# Mutations in an antibody Fv against a PemK-like protein

The target was a PemK-like protein from Methanoregulaceae: MKGKIVLLPFPFTDLTKAKLRPALIIFESTKDVIVSFISSKIPDTLLDTEILLAVTNKDFQLSGLKVDSVFKLDKIATILKELIIGEIGEVGSDLKKEINIKLNKIIQF

Starting Fv, with its heavy chain (HC) and light chain (LC) each numbered sequentially: VH: QVQLVQSGAEVKKPGASVKVSCKAFGYTFTSHFMHWVRQAPGQGLEWVGWINPTSGSTRYAQKFQGRVTMTRDTSISTAYMELSRLRSDDTAVYYCARLEQKDYLTYLDYWGQGTMVTVSS VL: DIQMTQSPSSVSASVGDRVTIACQASQSIFLLLNWYQQRPGKAPQLLIYKADTLYSGVPSRFSGSGSGTDFTLTINSLQPEDFATYYCQQFVNSKATFGGGTKLEIK

Backbone model:
């Protein structure tokens, strides 16, 4: 599932008020996944930990996203697989390279 | 208008394969996943799997893993489901259905007319 | 995997009756339940998504409710064309699961 974009209910603390949000799978284990969240709220200035995927990007259709979106690579969570509603798409090879550079900056000691 | 048109009825012997087609009209074929759902006579709906027409990625129900192959031809807006090593309990109507994602809510909004596949000796 | 249980498996009713069909998930699916109608000899058609939202063109006599594990479909004034089988359905882990169906028969 690594590299897939999925829908998750959020917030997890009040699931009766949750809405579905897209998230990127960055790691998969037996019962869990690690995700980074994706937002449709485009900031005035992107952080070093953020990647904009515009609707005009060649990889946009592959992602399954519906509008300009920002990958928030510092907004990471471990999620039970049973909370995944469904897959909507995946990241392309060029986007994977950029994600790897930014994730290494965040995670590497 | 959105329409899914499937290939005609098939009669097969046990051990054979069948390939059902689903041609999409009235929307951009690659913008939506395509699901396949079957229904044995007098029975309920059973999910077979899906294909992402953009990437060709697939997901199959466990019971069909190793026997089903889903493909597509984007140049003619057509999805395919091939089921191999047919047995009598594969006798069913096979539907294609489009996955819609409105505000990331997911549902099967348009269905093909169904393709009857009969497996008998 | 999530199991979806529908009850009753069949129901007989008269035109004008109020009919309620239940669907129970083996674990919480929040509000993420869909309902489909299948008339005899026809493909299924979407009625309701997100538990309570009517799909375009669906008559207002249909309504849905519920959250978590327990969901209902209600038809407030049964019409002859409502003679059909009704399926609940959800997505989890990119897999679709349907309930066993409820056949609505006219007395």
């Amino acid at each position: 599932m690594k590299g897939k974009i999925v829908l998750l209910p959020f917030p997890f603390t009040d699931l009766t008020k949750a809405k579905l949000r897209p998230a990127l799978i960055i790691f998969e284990s037996t019962k869990d996944v690690i995700v980074s969240f994706i937002s449709s709220k485009i900031p005035d200035t992107l952080l070093d930990t953020e990647i904009l995927l515009a609707v005009t990007n060649k990889d946009f259709q592959l992602s399954g996203l519906k509008v300009d979106s920002v990958f928030k690579l510092d907004k990471i969570a471990t999620i039970l697989k049973e909370l995944i509603i469904g897959e909507i798409g995946e990241v392309g090879s060029d986007l994977k390279k950029e994600i790897n550079i930014k994730l290494n900056k965040i995670i590497q000691f | 208008q959105v329409q899914l048109v499937q290939s005609g009825a098939e009669v097969k012997k046990p051990g054979a394969s069948v390939k059902v087609s689903c041609k999409a009209f009235g929307y951009t074929f690659t913008s939506h996943f395509m699901h396949w759902v079957r229904q044995a006579p007098g029975q309920g709906l059973e999910w077979v799997g899906w294909i992402n027409p953009t990437s060709g990625s697939t997901r199959y129900a466990q019971k069909f893993q190793g026997r089903v192959t889903m493909t597509r031809d984007t140049s003619i807006s057509t999805a395919y489901m091939e089921l191999s090593r047919l047995r009598s309990d594969d006798t069913a109507v096979y539907y294609c259905a489009r996955l819609e994602q409105k505000d990331y809510l997911t549902y099967l909004d348009y269905w093909g007319q169904g393709t009857m596949v009969t497996v008998s000796s | 995997d999530i199991q979806m249980t529908q009850s009753p498996s069949s129901v007989s009713a008269s035109v004008g009756d109020r009919v309620t069909i239940a669907c129970q998930a083996s674990q919480s699916i929040f509000l993420l339940l869909n309902w489909y109608q299948q008339r005899p000899g026809k493909a299924p058609q979407l009625l309701i998504y997100k538990a309570d939202t009517l799909y375009s063109g669906v008559p207002s006599r249909f309504s849905g409710s519920g959250s978590g594990t327990d969901f209902t479909l209600t038809i407030n004034s049964l019409q002859p064309e409502d003679f059909a089988t009704y399926y609940c359905q959800q997505f989890v882990n990119s897999k679709a699961t349907f309930g066993g169906g409820t056949k609505l028969e006219i007395k």

All structures and outcomes here were computed rather than measured, and real binding may differ.

Variant 1. HC Arg59Tyr replaced a CDR-H2 arginine that had no stable contact with the target. Predicted binding resembled that of the parent, the best design so far, which was kept. The tyrosine also found no lasting partner, which probably explains the tie.

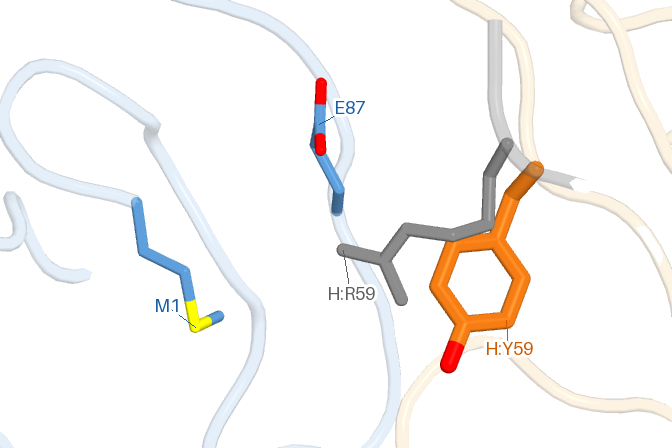
HC Arg59Tyr with target Met1 and Glu87, showing the old side chain in gray, the new one in orange and target residues in blue. Dashes in these pictures mark polar contacts in a single prediction; the discussion ignores those that don't recur across predictions.

Variant 2. HC Trp50Tyr, HC Tyr104Val and LC Gln27Asn came together. HC Trp50 had rested on target Glu87, and LC Gln27 had grazed target Glu82. HC Tyr104, in CDR-H3, had covered target Leu7, Pro22, Lys66 and Ile88 and hydrogen-bonded to the Lys66 backbone. This sequence was predicted to bind about as tightly as the parent, which stayed. HC Tyr50 hydrogen-bonded to target Glu87, HC Val104 met target Leu20, and LC Asn27 disengaged. Added LC contacts with target Lys81, Ile85 and Gly86 may have helped offset the lost ring.

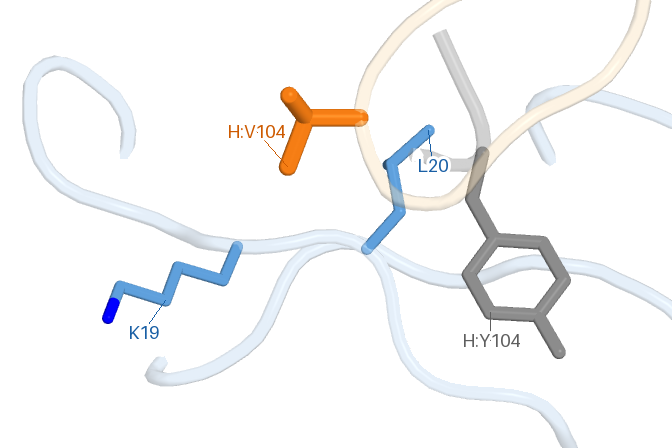
HC Tyr104Val with target Lys19 and Leu20, the old binder overlaid on the new pose.

Variant 3. HC Tyr104Val alone removed the same ring from target Leu7, Pro22, Lys66 and Ile88. With it in place, predicted binding was far weaker than for the parent, and it was dropped. The variant could not be placed reliably on the target. Valine was probably too small for this largely nonpolar patch, and one or both accompanying mutations had apparently compensated in variant 2.

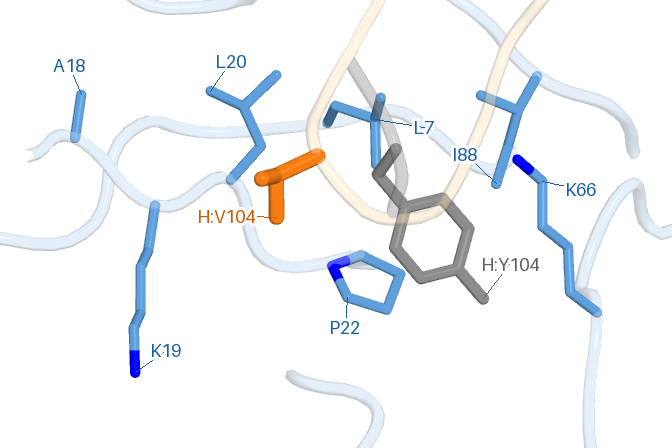
HC Tyr104Val with target residues including Leu7, Pro22, Lys66 and Ile88.

Variant 4. LC Phe30Gln replaced a CDR-L1 ring that lay against target Pro9, Leu15 and Leu83. The prediction read as probably no real difference in affinity, so the parent stood. The glutamine leaned on target Ile85 instead, suggesting that the ring was dispensable.

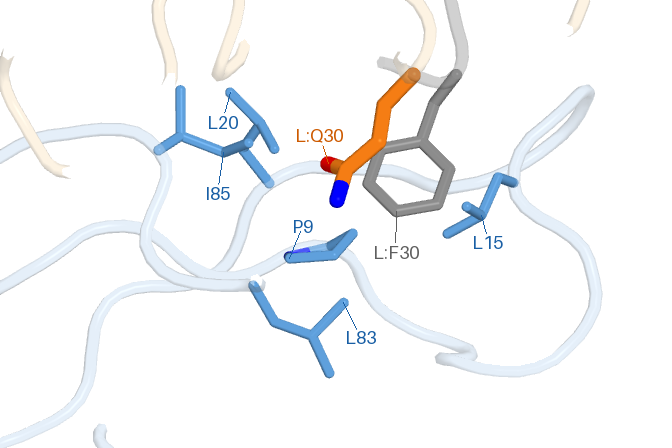
LC Phe30Gln with target Pro9, Leu15, Leu20, Leu83 and Ile85.

Variant 5. LC Val92Ser changed a CDR-L3 valine that pressed against target Glu82. The computed binding verdict was favorable, and this variant became the parent. The serine only brushed target Glu82, Ile84 and Ile85, but LC Gln27 gained a hydrogen bond to target Glu82 and LC Asn93 reached target Lys81. HC Tyr104 lost contact with target Pro22 and Lys66. A small polar residue may have suited the charged target Glu82 better and let its neighbors approach.

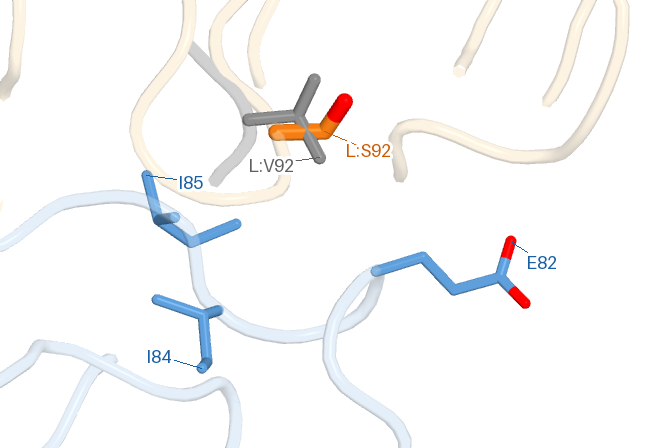
LC Val92Ser with target Glu82, Ile84 and Ile85.

Variant 6. LC Leu31Asp replaced a CDR-L1 leucine that scarcely reached target Thr16. Predicted binding far surpassed that of the parent, and the mutation was carried forward. The aspartate made a backbone-to-backbone hydrogen bond with target Thr16, lay against Lys17 and hydrogen-bonded to the Ala18 backbone. LC Phe30 added contacts with target Pro11 and Ala18, and HC Gln101 bonded to the target Glu87 backbone. A short acidic side chain plausibly suited this loop, with its accessible backbone and lysine, better than a hydrocarbon did.

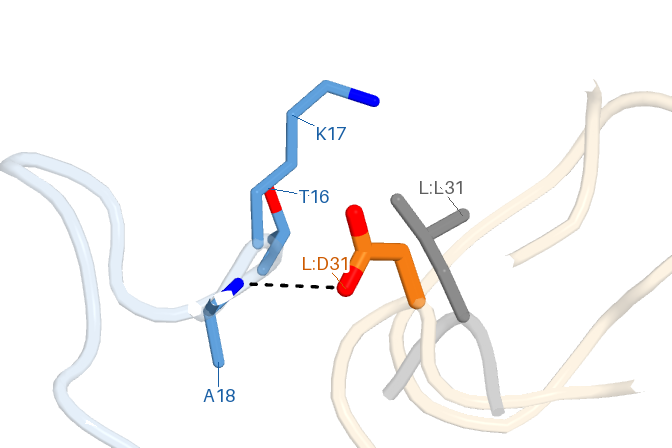
LC Leu31Asp with target Thr16, Lys17 and Ala18.

Variant 7. HC Thr54Leu in CDR-H2 joined HC Gln101Asn and HC Thr106Leu in CDR-H3. The old residues had touched, respectively, target Leu62, target Ile88 and the Glu87 backbone, and target Ile85. This sequence was predicted to bind more tightly and became the parent. HC Leu54 covered target Gln61 and Leu62, and HC Leu106 met target Leu7. HC Asn101 hydrogen-bonded to the target Gly64 backbone and, through its own backbone, to target Lys66. Better nonpolar coverage and new hydrogen bonds may both have helped, but no single mutation could be credited.

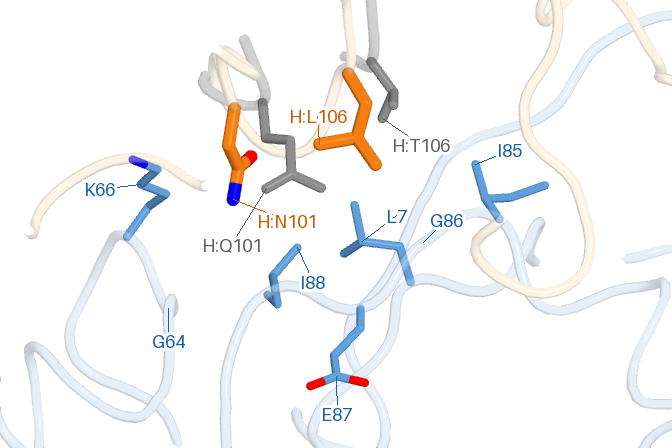
HC Gln101Asn and HC Thr106Leu with target residues including Leu7, Gly64, Lys66, Ile85 and Ile88.

Variant 8. LC Phe30Arg replaced the ring that now touched target Pro9, Asp14, Leu15, Lys17 and Ala18. With arginine in place, modelled binding was about the same, and the parent was kept. The arginine preserved most of the packing and hydrogen-bonded to the backbones of target Phe12 and Asp14. Those bonds may only have repaid the cost of stripping water from a charged group.

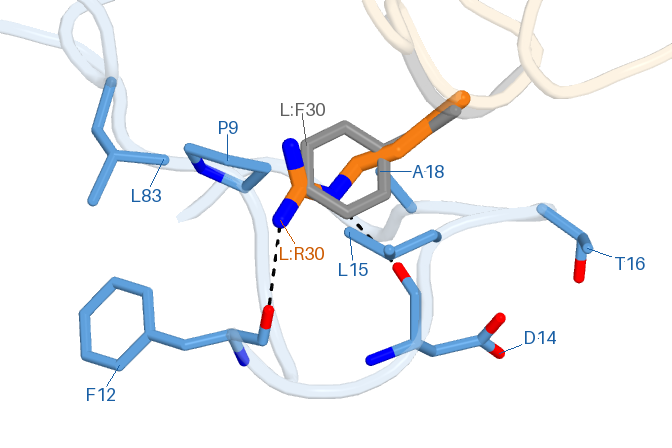
LC Phe30Arg with target residues including Pro9, Phe12, Asp14 and Leu15.

Variant 9. HC Tyr104Trp enlarged a ring that, in this parent, contacted target Leu7, Pro22, Leu65, Lys66 and Ile88 and bonded to the Lys66 backbone. The prediction pointed to no real change in affinity, so tyrosine stayed. Tryptophan kept the packing and added target Leu20 but lost the hydrogen bond. Either large aromatic seemed able to fill this patch.

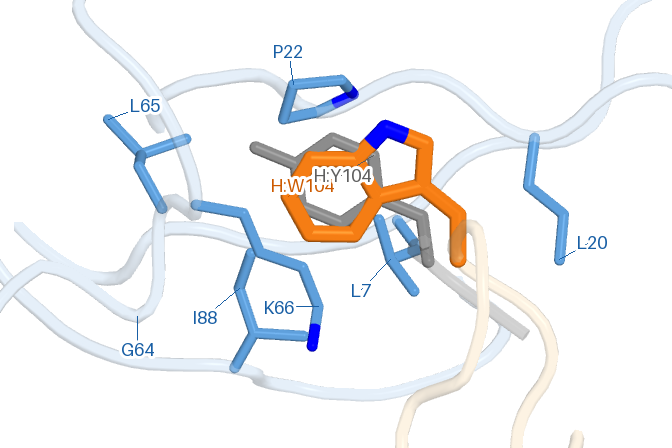
HC Tyr104Trp with target residues including Leu7, Leu20, Pro22, Lys66 and Ile88.

Variant 10. HC Leu99Glu, HC Leu105Ile and LC Ser94Gly were combined. In CDR-H3, HC Leu99 had no regular partner and HC Leu105 skimmed target Leu20. LC Ser94, in CDR-L3, hydrogen-bonded to the backbones of target Ile85 and Glu87. The predicted effect on binding was unfavorable, and the set was dropped. All three new residues touched the target only lightly, and the serine's bonds vanished, although LC Ser92 picked up one to target Ile85. Glycine's flexibility or repulsion between HC Glu99 and target Glu87 could have been responsible.

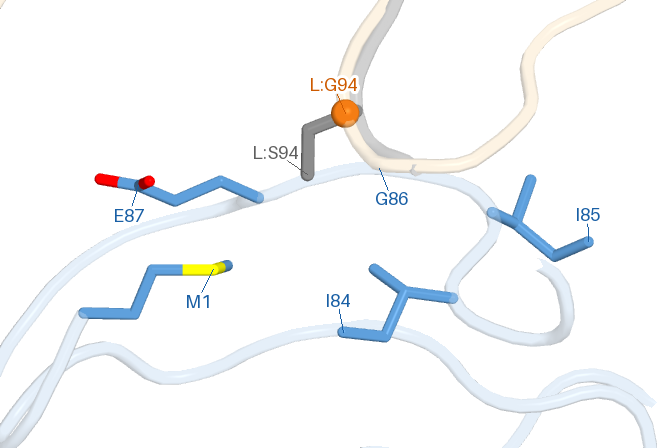
LC Ser94Gly with target Met1, Ile84, Ile85, Gly86 and Glu87.

Variant 11. LC Phe30Ile again replaced the ring lying on target Pro9 and the loop around Leu15. Computed binding resembled that of the parent, which remained. Isoleucine contacted target Pro9, Thr16, Lys17 and Ala18, further suggesting that this surface accepted varied side chains.

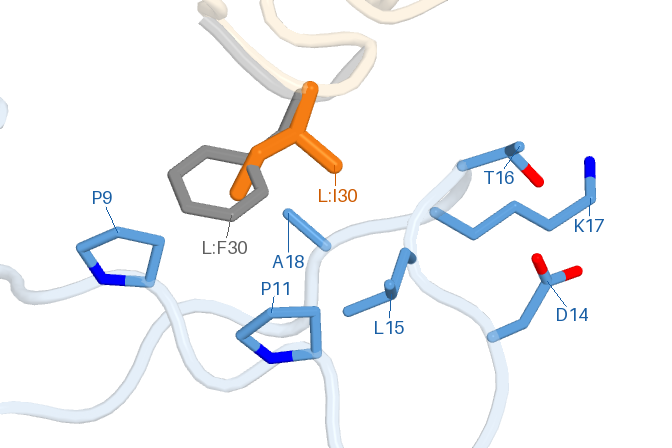
LC Phe30Ile with target residues including Pro9, Thr16, Lys17 and Ala18.

Variant 12. HC Thr30Phe enlarged a CDR-H1 residue in glancing contact with target Gln61. The sequence was predicted to bind with essentially unchanged tightness and was not kept. The ring settled against target Gln61, but covering a polar side chain probably offered little reward.

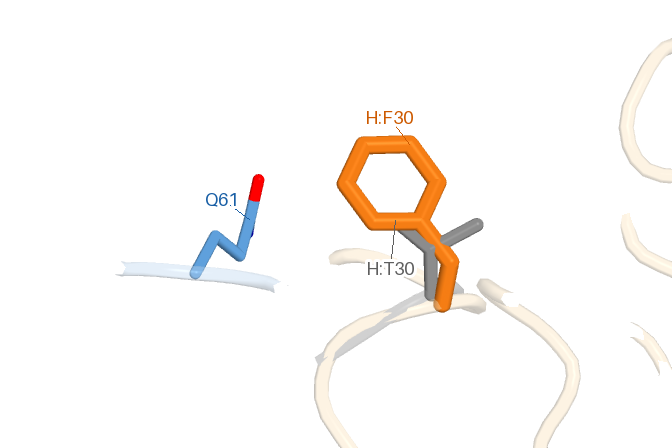
HC Thr30Phe with target Gln61.

Variant 13. HC Tyr104Asp came with LC Leu32Asp and LC Asn93Gln. The tyrosine had filled the patch around target Leu7 and Ile88, and the CDR-L1 leucine had touched target Ala18, Leu20 and Ile85. The asparagine had met target Lys81 and the Ile84 backbone. With these mutations in place, predicted binding was far weaker, and the parent stood. Both aspartates packed only against target Leu20, while LC Gln93 kept the old contacts and added target Glu82. LC Asp31 lost its hold on target Lys17 and Ala18. Placing charges on nonpolar surface was the likely cost, though their shares could not be separated.

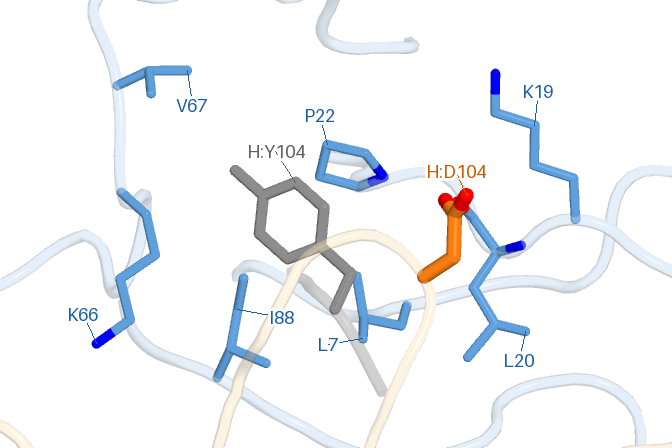
HC Tyr104Asp with target residues including Leu7, Leu20, Pro22 and Ile88.

Variant 14. HC Trp50Met, HC Arg59Tyr and HC Leu106Lys replaced residues that touched target Glu87, Met1 (faintly) and Leu7, respectively. The prediction read as a probable loss in affinity, so none was kept. HC Met50 hardly reached target Glu87, and HC Tyr59 had no steady partner. HC Lys106 lay on target Leu7 and Ile85 and bonded to the Glu87 backbone. Hydrogen bonds from HC Ser55 to target Glu90 and from LC Ser94 to target Glu87 disappeared. The lost ring or a charge amid nonpolar residues may have outweighed gains such as a salt bridge between LC Asp52 and target Lys17.

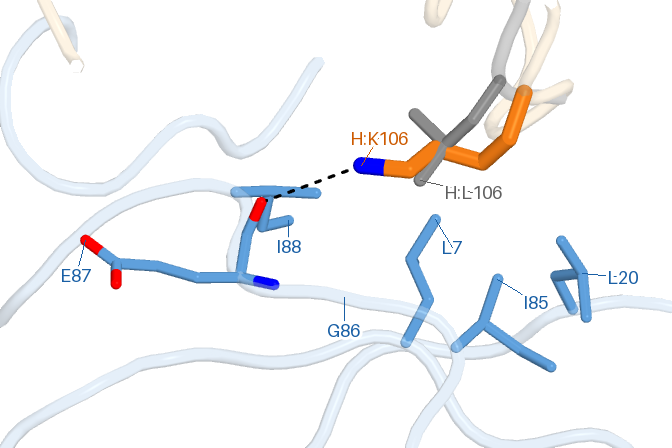
HC Leu106Lys with target residues including Leu7, Ile85 and Glu87.

Variant 15. LC Ser94Arg replaced the serine bonded to the backbones of target Ile85 and Glu87. The computed binding verdict was neutral, and serine stayed. Arginine kept the bond to target Ile85, reached Met1 and Val6, and formed a salt bridge with Glu87. Immobilizing a long, well-hydrated side chain may have cancelled those gains.

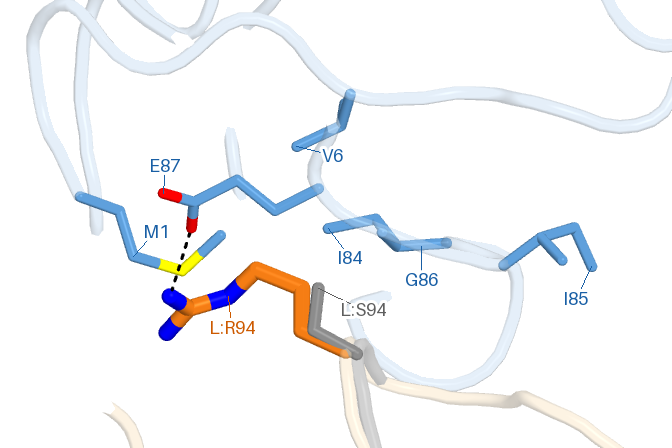
LC Ser94Arg with target residues including Met1, Val6, Ile85 and Glu87.

Variant 16. HC Phe33Tyr, LC Ser28Trp and LC Ser94Leu were combined. HC Phe33, in CDR-H1, had rested on target Glu87 and Ile88. LC Ser28 had bonded to the target backbone at Leu15, and LC Ser94 at Ile85 and Glu87. Predicted binding resembled that of the parent, which was retained. HC Tyr33 added hydrogen bonds to target Glu87 and Gly89, and LC Trp28 added contact with target Thr16. LC Leu94 traded its bonds for packing on target Met1, Ile84, Gly86 and Glu87, so gains and losses may have balanced.

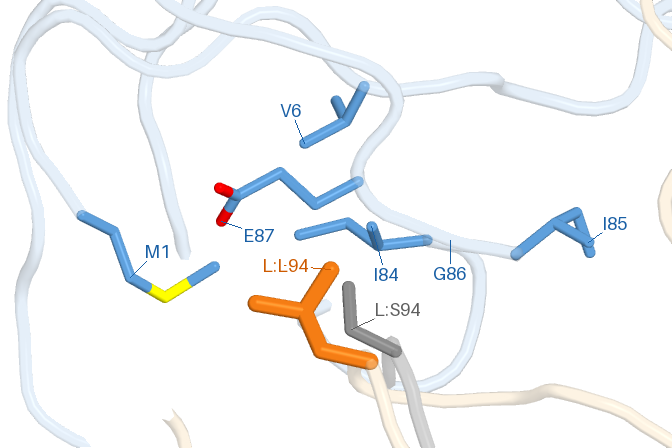
LC Ser94Leu with target residues including Met1, Ile84, Gly86 and Glu87.

Variant 17. HC Thr30Ser trimmed the threonine that grazed target Gln61. This sequence was expected to bind about as tightly as the parent and was not adopted. Serine made the same faint contact, so the methyl group probably mattered little.

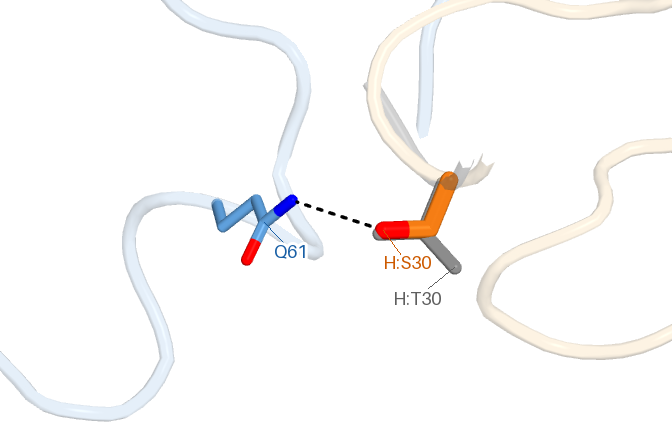
HC Thr30Ser with target Gln61.

The best design was variant 7, carrying HC Thr54Leu, Gln101Asn and Thr106Leu with LC Leu31Asp and Val92Ser. Its predicted binding was far better than the starting design's, and its interface was modelled with confidence.

Final sequence: VH: QVQLVQSGAEVKKPGASVKVSCKAFGYTFTSHFMHWVRQAPGQGLEWVGWINPLSGSTRYAQKFQGRVTMTRDTSISTAYMELSRLRSDDTAVYYCARLENKDYLLYLDYWGQGTMVTVSS VL: DIQMTQSPSSVSASVGDRVTIACQASQSIFDLLNWYQQRPGKAPQLLIYKADTLYSGVPSRFSGSGSGTDFTLTINSLQPEDFATYYCQQFSNSKATFGGGTKLEIK

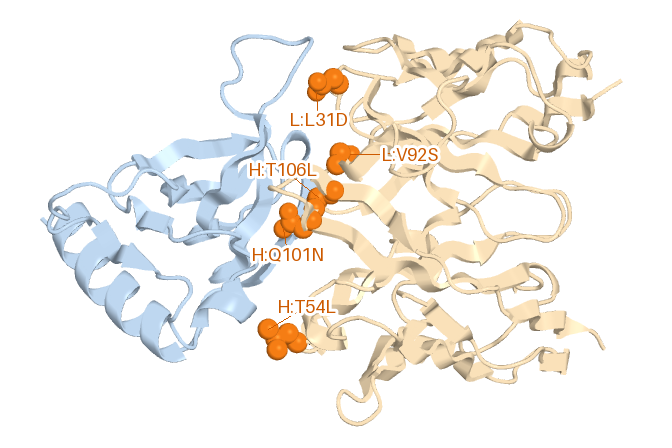
The final complex, with the target in pale blue, the binder in pale orange and side chains that differ from the start as orange spheres.

Against this target, the predictions favored aspartate at LC 31, facing the target's Thr16 to Ala18 loop, and a small polar residue at LC 92, beside target Glu82. They favored a large aromatic at HC 104 over target Leu7, Pro22 and Ile88 and, as a set, leucines at HC 54 and 106 with asparagine at HC 101. The preferred interface also kept aromatics at HC 33 and 50 against target Glu87, nonpolar LC Leu32 and Phe91 against target Ile85, and backbone pairing of LC 93 and 94 with target Ile84 and Ile85.

LC 30 and HC 30 tolerated varied side chains, and extra contacts alone did not ensure better predicted binding. The predictions disfavored shrinking HC 104 to valine on its own. They also disfavored combinations that put charges at HC 104, HC 106 or LC 32 against nonpolar target surface, or that joined glycine at LC 94 with glutamate at HC 99.